# Shaping a minibinder for a YgiT-type zinc finger protein

The binder covers a mixed surface of strands, loops and a helix on a YgiT-type zinc finger protein from Bacillaceae. Hydrophobic and aromatic side chains lie here among serines and an arginine, and the 83-residue minibinder meets them mostly with its own strands. All structures and binding effects below are computed, and none has been checked by experiment.

Target sequence: MRAVKEMSHTMLEIPCRCGENADKRVGDVEHVVGSKKVTVKNVPHYYCDTCGTASYSSDVQVSDLLKRAYAENLNEISYIS

Starting binder: NLSEEEIIKLAYEYAKEKFRELIGEDDFILESYEPFTDKNGNFWVIFDVRSKDGNRYEFLVLYIPGDDEPEFEIFIIPFPPKQ

Here is the predicted structure of the unmutated complex.
């Protein structure tokens, strides 16, 4: 009944497109939005040490933060859970 | 009992629903997709999509077999590198 929710909360790693694994952590993630670099600070994410790709579970909403940072000309924005 | 093709179609519908919920837009352009099996035998589908504003996302959709209905989980890479 709750297997999907339990899996998403307990997964310590997920596959990366590069063939390695991305590990769950909390930290800063840099994105390129248009021509601008924006850092999301202190955000839960999955990170692949091999290719540097960061991904997010569905309960971590960063797309709106990135759009807002770009619109407000900010170089960084803190994730607040 | 589901074929790979059927699982991909259901994963795509799940991704569309989650796109609307998470991004706030009614539709996206599907640029490509890639099914694969991870090292533990789990089946995934990656969808490369673009919003109407031109922003790119990758959706990693995990297939979770269930007794009654298939379930899915999604992980999102906003603004992925071009490669």
């Amino acid at each position: 009944m709750r297997a999907v929710k339990e899996m998403s909360h307990t997964m310590l790693e997920i596959p990366c497109r590069c063939g390695e694994n991305a590990d769950k952590r909390v930290g800063d993630v840099e994105h390129v939005v248009g021509s601008k670099k924006v850092t999301v600070k202190n955000v839960p994410h999955y990170y692949c040490d091999t290719c540097g790709t960061a991904s997010y579970s569905s309960d971590v909403q960063v797309s709106d933060l990135l759009k807002r940072a770009y619109a407000e000309n900010l170089n960084e924005i803190s994730y607040i859970s | 009992n589901l074929s790979e093709e059927e699982i991909i179609k259901l994963a795509y519908e799940y991704a569309k629903e989650k796109f609307r919920e998470l991004i706030g837009e009614d539709d996206f352009i599907l640029e490509s997709y890639e099914p694969f099996t991870d090292k533990n035998g789990n089946f995934w589908v990656i969808f490369d999509v673009r919003s109407k504003d031109g922003n790119r996302y990758e959706f990693l959709v995990l297939y979770i077999p269930g007794d009654d209905e298939p379930e899915f989980e999604i992980f999102i890479i906003p603004f992925p590198p071009k490669q």

Each round mutates the binder, working from the best design so far and comparing the result with it.

## Round 1: Glu34Trp + Phe75Ala + Pro78Tyr

Glu34, on the binder's first strand, forms a salt bridge with target Arg17. On its fourth strand, Phe75 nestles among target Met11, Ile14, Tyr46, Tyr56 and Ser57, while Pro78 rests against target His31, Tyr56 and Leu66.

The variant comes out far behind in the prediction. Trp34 and Ala75 only graze the target, and Tyr78 lies against target Tyr56, Val62 and Ser63. Removing the well-surrounded phenyl ring is a plausible cost, though any of the mutations could contribute.

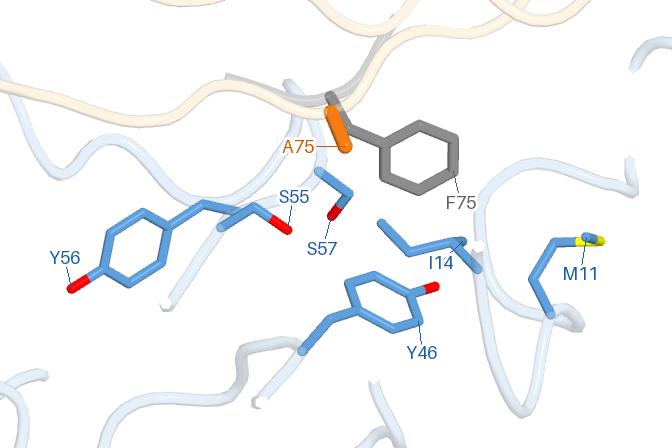
Phe75Ala, with the old side chain gray, the new one orange, and target residues including Met11, Ile14, Tyr46 and Tyr56 blue. Here and below, any dashes link polar atoms that lie close in one sampled model; the description keeps to bonds found in a majority of the models.

## Round 2: Glu34Val + Ile64Leu

Glu34 pairs with target Arg17, and Ile64, on the third strand, touches target Val4.

The prediction comes out about level, so the starting design stays. Val34 gives up the salt bridge, Leu64 reaches target Ala3, Val4 and Lys5, and binder Asn42 hydrogen-bonds to that alanine's backbone. Either the bridge matters little or the new contacts offset its loss.

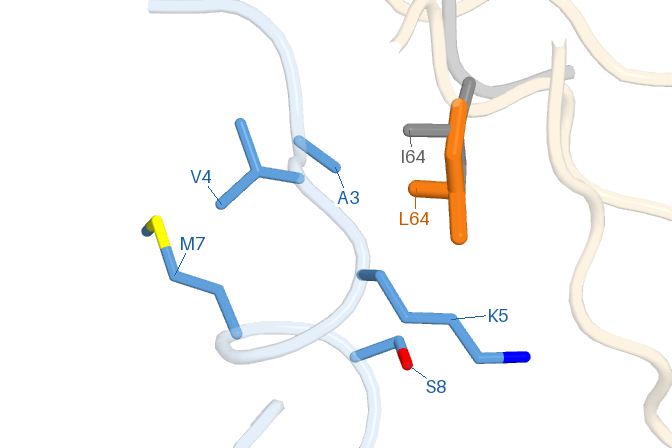
Ile64Leu beside target Ala3, Val4 and Lys5.

## Round 3: Leu60Lys + Ile76Met

Leu60, on the third strand, only brushes target Ile14 and Pro15. Ile76, on the fourth, shares a backbone hydrogen bond with target Tyr56.

This pair comes out ahead in the prediction and becomes the best design so far. Lys60 hydrogen-bonds to target Ser55 and the backbone of target Pro15, while Met76 preserves the strand pairing. Binder Ile23 also gains a backbone hydrogen bond to target Lys67. Lysine's amine probably helps by reaching polar groups that leucine cannot bond with, although the two mutations are not tested separately.

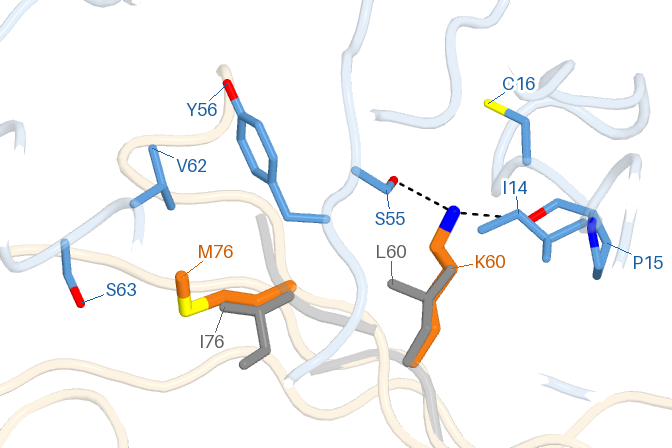
Leu60Lys + Ile76Met with target Ile14, Pro15, Ser55 and Tyr56.

## Round 4: Lys60Arg + Ile77Asp + Pro81Ala

Lys60 bonds to target Pro15 and Ser55. Ile77, on the fourth strand, leans on that same serine, and Pro81, in the tail, touches target Thr53.

In the prediction, the result falls far behind. Arg60 keeps the Pro15 bond and contacts target Ile14, but loses Ser55. Asp77 makes only glancing contact, Ala81 makes nothing lasting, and binder Glu58 loses its salt bridge to target Arg17. An unpaired charge beside the paired strands may be part of the penalty.

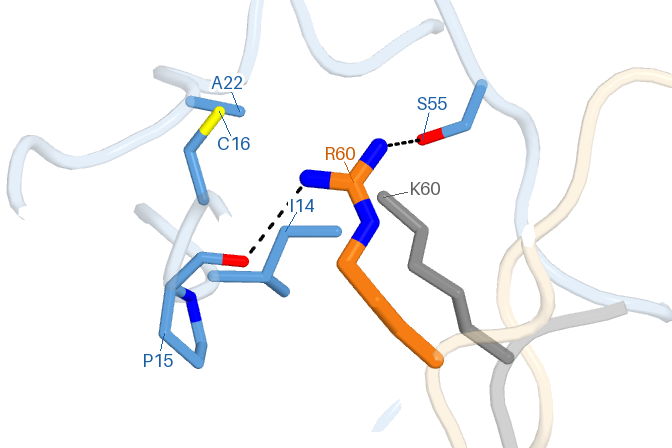
Lys60Arg near target Ile14, Pro15 and Ser55.

## Round 5: Met76Phe + Pro78Phe

Met76 pairs with the backbone of target Tyr56, and Pro78 fits against target His31, Tyr56 and Leu66.

The double mutant comes out far behind in the prediction. Phe76 keeps the backbone bond and adds packing against target Tyr56 and Ser57, but Phe78 trades proline's partners for target Val62 and Ser63. Binder Phe79 also leaves target Val33. The larger rings seem to disturb how the strand's end sits.

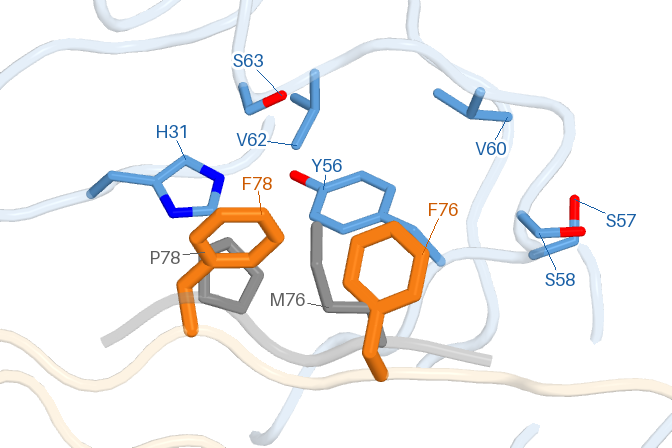
Met76Phe + Pro78Phe among target His31, Tyr56, Ser57, Val62 and Ser63.

## Round 6: Pro78Gln + Gln83Asn

Pro78 sits against target His31, Tyr56 and Leu66, whereas the terminal Gln83 has no regular partner.

The prediction puts this variant far behind. Gln78 merely skims target Val32, Asn83 stays free, and binder Phe79 loses target Val33 and Leu66. Position 78 is the likelier cause: proline's compact ring and restricted backbone may both fit the site and position the next residue.

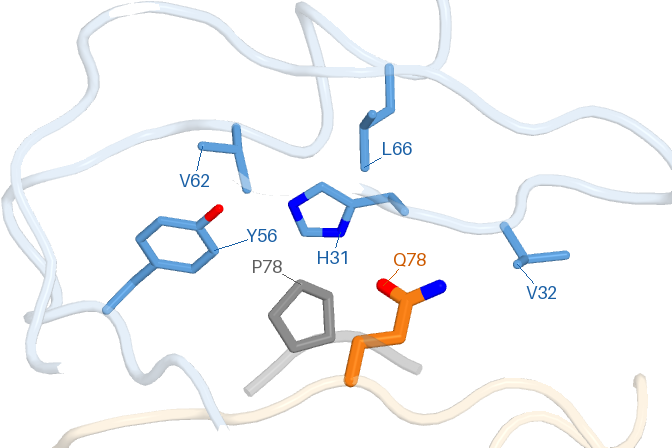
Pro78Gln with target His31, Val32, Tyr56 and Leu66.

## Round 7: Phe75Gln + Gln83Asn

In the best design so far, Phe75 contacts target Ile14, Tyr46, Tyr56 and Ser57, and Gln83 has no stable contact.

This combination lands far behind in the prediction. Gln75 still touches target Ile14 and Tyr46 and even hydrogen-bonds to target Ser55 and Ser57. However, its packing against Tyr56 disappears, as does binder Lys60's bond to Ser55. Asn83 remains unengaged, which suggests that new hydrogen bonds are poor compensation for an aromatic ring in this largely hydrophobic site.

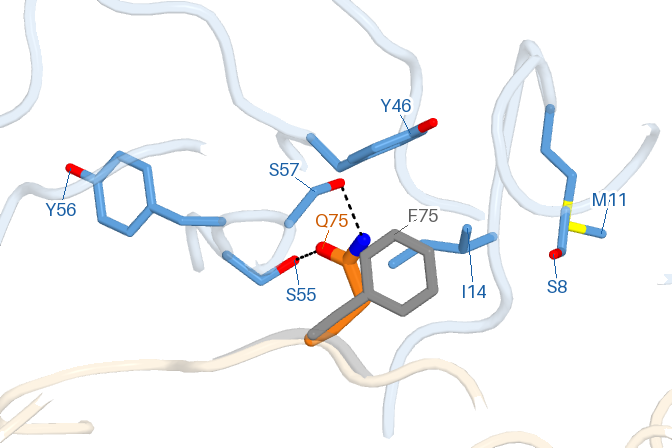
Phe75Gln amid target Ile14, Tyr46, Ser55, Tyr56 and Ser57.

## Round 8: Lys9Glu + Leu22Ile + Phe79Tyr

On the first helix, Lys9 has no lasting target contact and Leu22 bonds through its backbone to target Ser63. Phe79, just past the fourth strand, covers target Val33 and Leu66.

The variant comes out roughly even in the prediction and is not kept. Glu9 stays free, Ile22 retains the bond and touches target Ser58, and Tyr79 keeps the same partners. Both interface substitutions are conservative, which may explain the tie. A new salt bridge from binder Lys39 to target Glu20 brings no evident net gain.

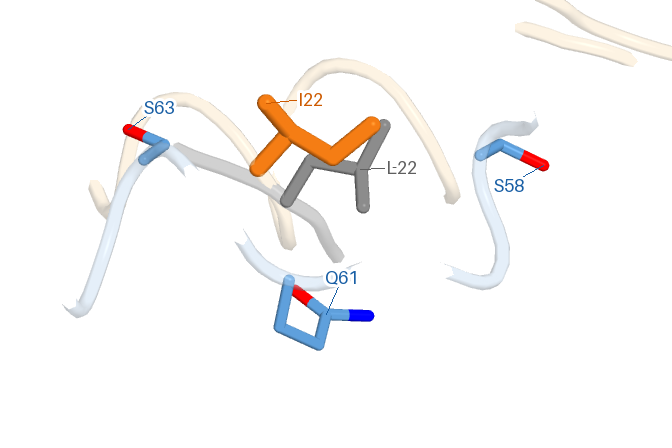
Leu22Ile next to target Ser58, Gln61 and Ser63.

## Round 9: Lys39Tyr + Gly41Asp + Phe79Tyr

Loop residue Lys39 grazes target Gly19, second-strand Gly41 has no partner, and Phe79 lies on target Val33 and Leu66.

Neither design comes out ahead in the prediction, so nothing carries forward. Tyr39 and Asp41 find no stable contact, and Tyr79 packs as phenylalanine does. The added hydroxyl appears to be tolerated.

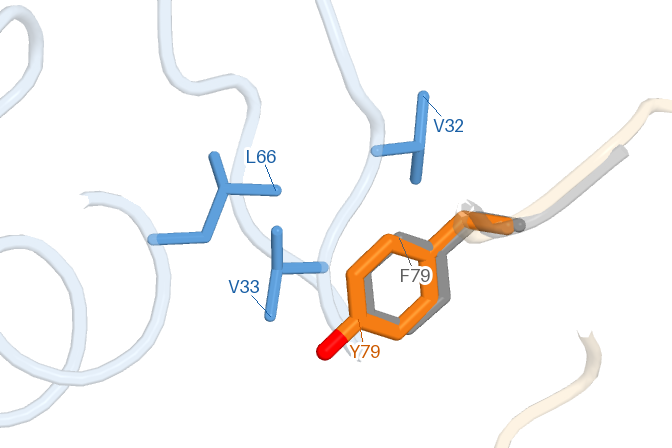
Phe79Tyr beside target Val32, Val33 and Leu66.

## Round 10: Asp48Tyr + Lys82Pro

Asp48, on the second strand, forms a salt bridge with target Arg17. Lys82, in the tail, has no consistent contact.

This one comes out behind in the prediction. Tyr48 lies against the arginine and hydrogen-bonds to it, while Pro82 stays free. Binder Ile46, Lys60 and Pro81 lose their respective contacts with target Arg17, Ser55 and Thr53. The cost could come from the lost charge pair, crowding near Ile46, or a stiffer tail.

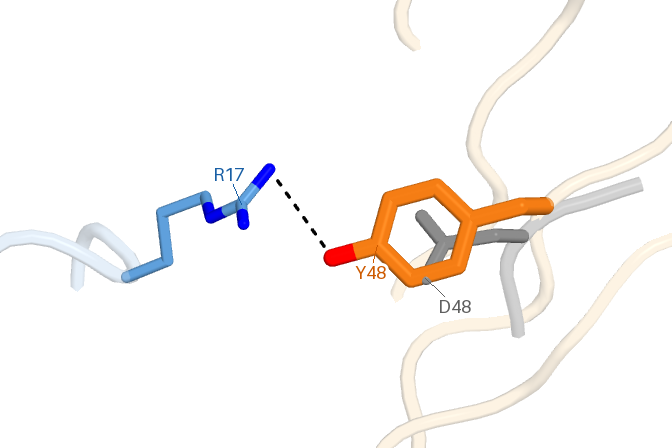
Asp48Tyr with target Arg17.

## Round 11: Gly41Ala + Ile46Val + Phe79Leu

Gly41 has no target partner, Ile46 on the same strand presses against target Arg17, and Phe79 covers target Val33 and Leu66.

The prediction is essentially unchanged, and the Round 3 design stays. Ala41 remains free, Val46 only brushes the arginine, and Leu79 just skims target Val32. New packing by binder Glu58 on target Arg17 and binder Pro81 on target Val32 may compensate. An aromatic ring at position 79 seems dispensable.

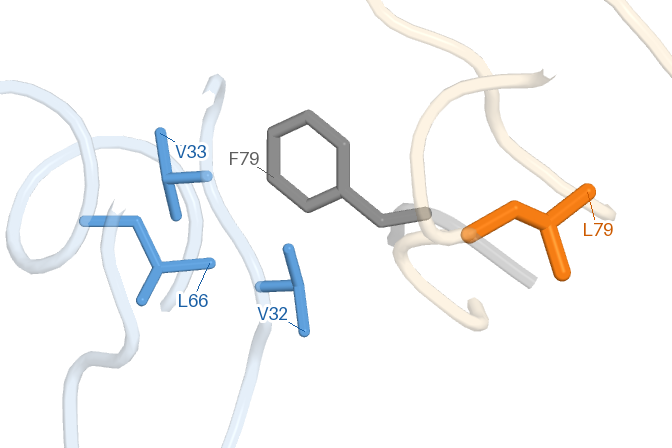
Phe79Leu near target Val32, Val33 and Leu66.

## Round 12: Ile46Ala + Asp48Tyr + Ile77Thr

Ile46 and Asp48 both engage target Arg17, through packing and a salt bridge respectively. Ile77 rests against target Ser55.

Together these come out ahead in the prediction, giving a new best design so far. Thr77 hydrogen-bonds to Ser55, Ala46 loses contact, and Tyr48 hardly reaches Arg17. That arginine now bonds to binder Gln83 and loses its bridge to binder Glu58, while binder Lys60 releases the backbone of target Pro15.

Threonine is an attractive explanation, since it keeps isoleucine's strand-friendly branching and offers the serine a hydroxyl. Still, the rearrangement around the arginine may matter too. Asp48Tyr also appears in Round 10's losing variant, so its own effect is unresolved.

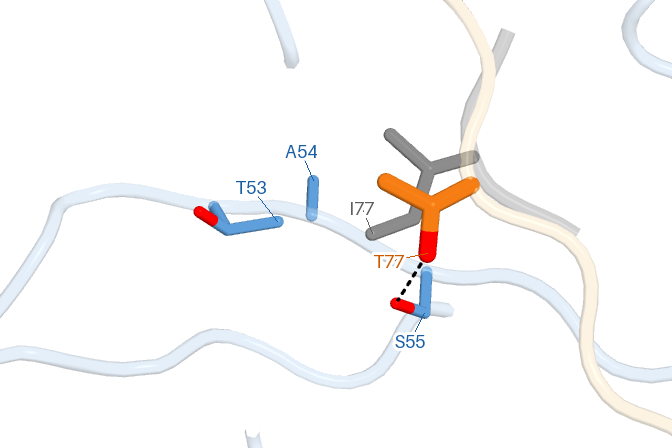
Ile77Thr alongside target Thr53, Ala54 and Ser55.

## Round 13: Leu22Val + Lys60Trp

Leu22 now rests on target Ser58, and Lys60 lightly touches target Ile14, Pro15 and Ser55.

The pair comes out far behind in the prediction. Val22 makes a backbone hydrogen bond to target Ser63, and Trp60 spreads over target Pro15, Cys16 and Arg17. Meanwhile, binder Trp44, Phe79 and Gln83 lose their respective contacts with target Met11, His31 and Arg17. The bulky indole may gain its packing at the expense of the surrounding fit.

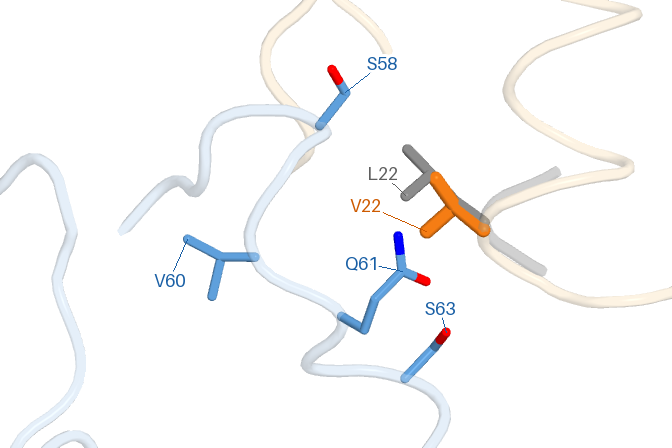
Leu22Val with target Ser58, Val60, Gln61 and Ser63.

## Round 14: Lys39Arg + Tyr48Gln + Glu73Ala

Lys39 skims target Gly19, Glu20 and Asn21, and Tyr48 grazes target Arg17. Glu73, on the fourth strand, hydrogen-bonds to target His9.

Here the variant ends up behind in the prediction. Arg39 and Gln48 remain marginal, and Ala73 only brushes target Ser8. Target Arg17 regains its bridge to binder Glu58 but loses its bond to binder Gln83. Giving up the histidine bond is a reasonable suspect, though it is not isolated.

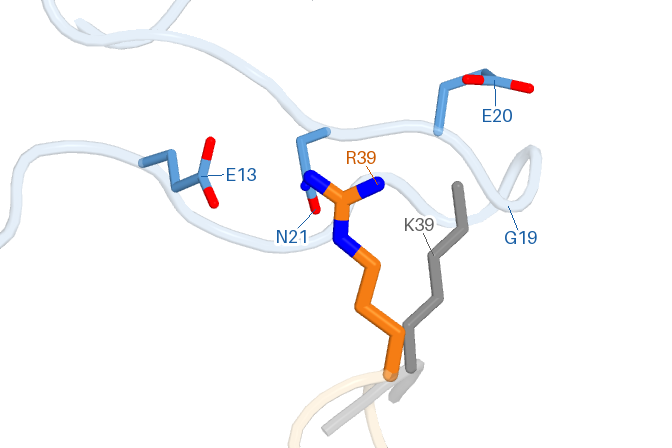
Lys39Arg near target Glu13, Gly19, Glu20 and Asn21.

## Round 15: Glu73Ser + Thr77Phe + Pro81Asp

Each original residue makes a hydrogen bond: Glu73 to target His9, Thr77 to target Ser55, and the Pro81 backbone to target Arg17.

The prediction leaves this design far behind, and the binder shifts on the target. Ser73 bonds to target Ser8, Asp81 disengages, and Phe77 contacts target Val29, His31, Ala54, Ser55 and Tyr56. The binder's helix loses contacts with target Ser58 and Lys67. Making room for the ring may be what displaces the binder.

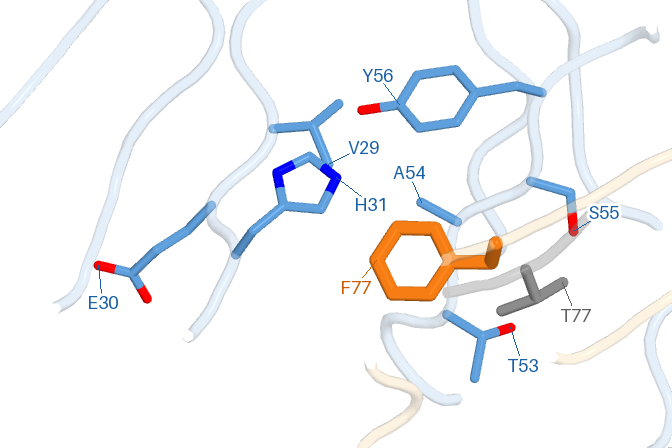
Thr77Phe among target Val29, His31, Ala54, Ser55 and Tyr56.

## Round 16: Lys60Tyr + Met76Leu

Lys60 sits loosely by target Ile14, Pro15 and Ser55, and Met76 pairs with the backbone of target Tyr56.

These mutations come out far behind in the prediction. Tyr60 only grazes target Arg17, Leu76 keeps the backbone bond, and binder Phe79 loses target His31. The modest contact changes do not explain so large a drop.

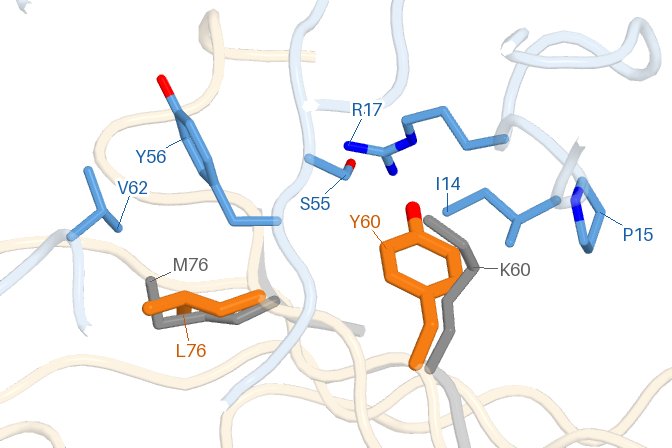
Lys60Tyr + Met76Leu with target Pro15, Arg17, Ser55 and Tyr56.

## The resulting design

The Round 12 design is the best overall. It carries Ile46Ala + Asp48Tyr + Leu60Lys + Ile76Met + Ile77Thr and comes out far ahead of the start in the prediction, with a confidently modelled interface.

Final binder: NLSEEEIIKLAYEYAKEKFRELIGEDDFILESYEPFTDKNGNFWVAFYVRSKDGNRYEFKVLYIPGDDEPEFEIFMTPFPPKQ

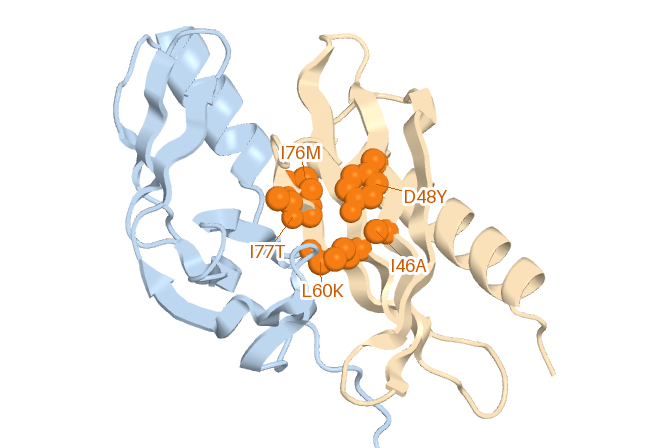
The final complex, with the target pale blue, the binder pale orange, and side chains that differ from the start as orange spheres.

## What this target wants from a binder

The predictions favor an interface built on the binder's fourth strand, with the backbone at position 76 paired to target Tyr56. The preferred side chains are phenylalanine at 75 for the hydrophobic cluster, methionine at 76, a small hydroxyl-bearing threonine at 77 facing target Ser55, and compact proline at 78. Flexible lysine is favored at 60, and Glu73 may help through target His9. Binder Phe36, Trp44 and Leu62 cover the patch around target Met11 and Pro15, though they are never varied.

Binder position 79 accepts phenylalanine, tyrosine or leucine, and the salt bridges to target Arg17 appear replaceable. The predictions disfavor variants that replace Phe75 or Pro78, put arginine at 60 or aspartate at 77, or add aromatic bulk at 60, 76 or 77. Because the mutations come in combinations, these single-position preferences remain inferences.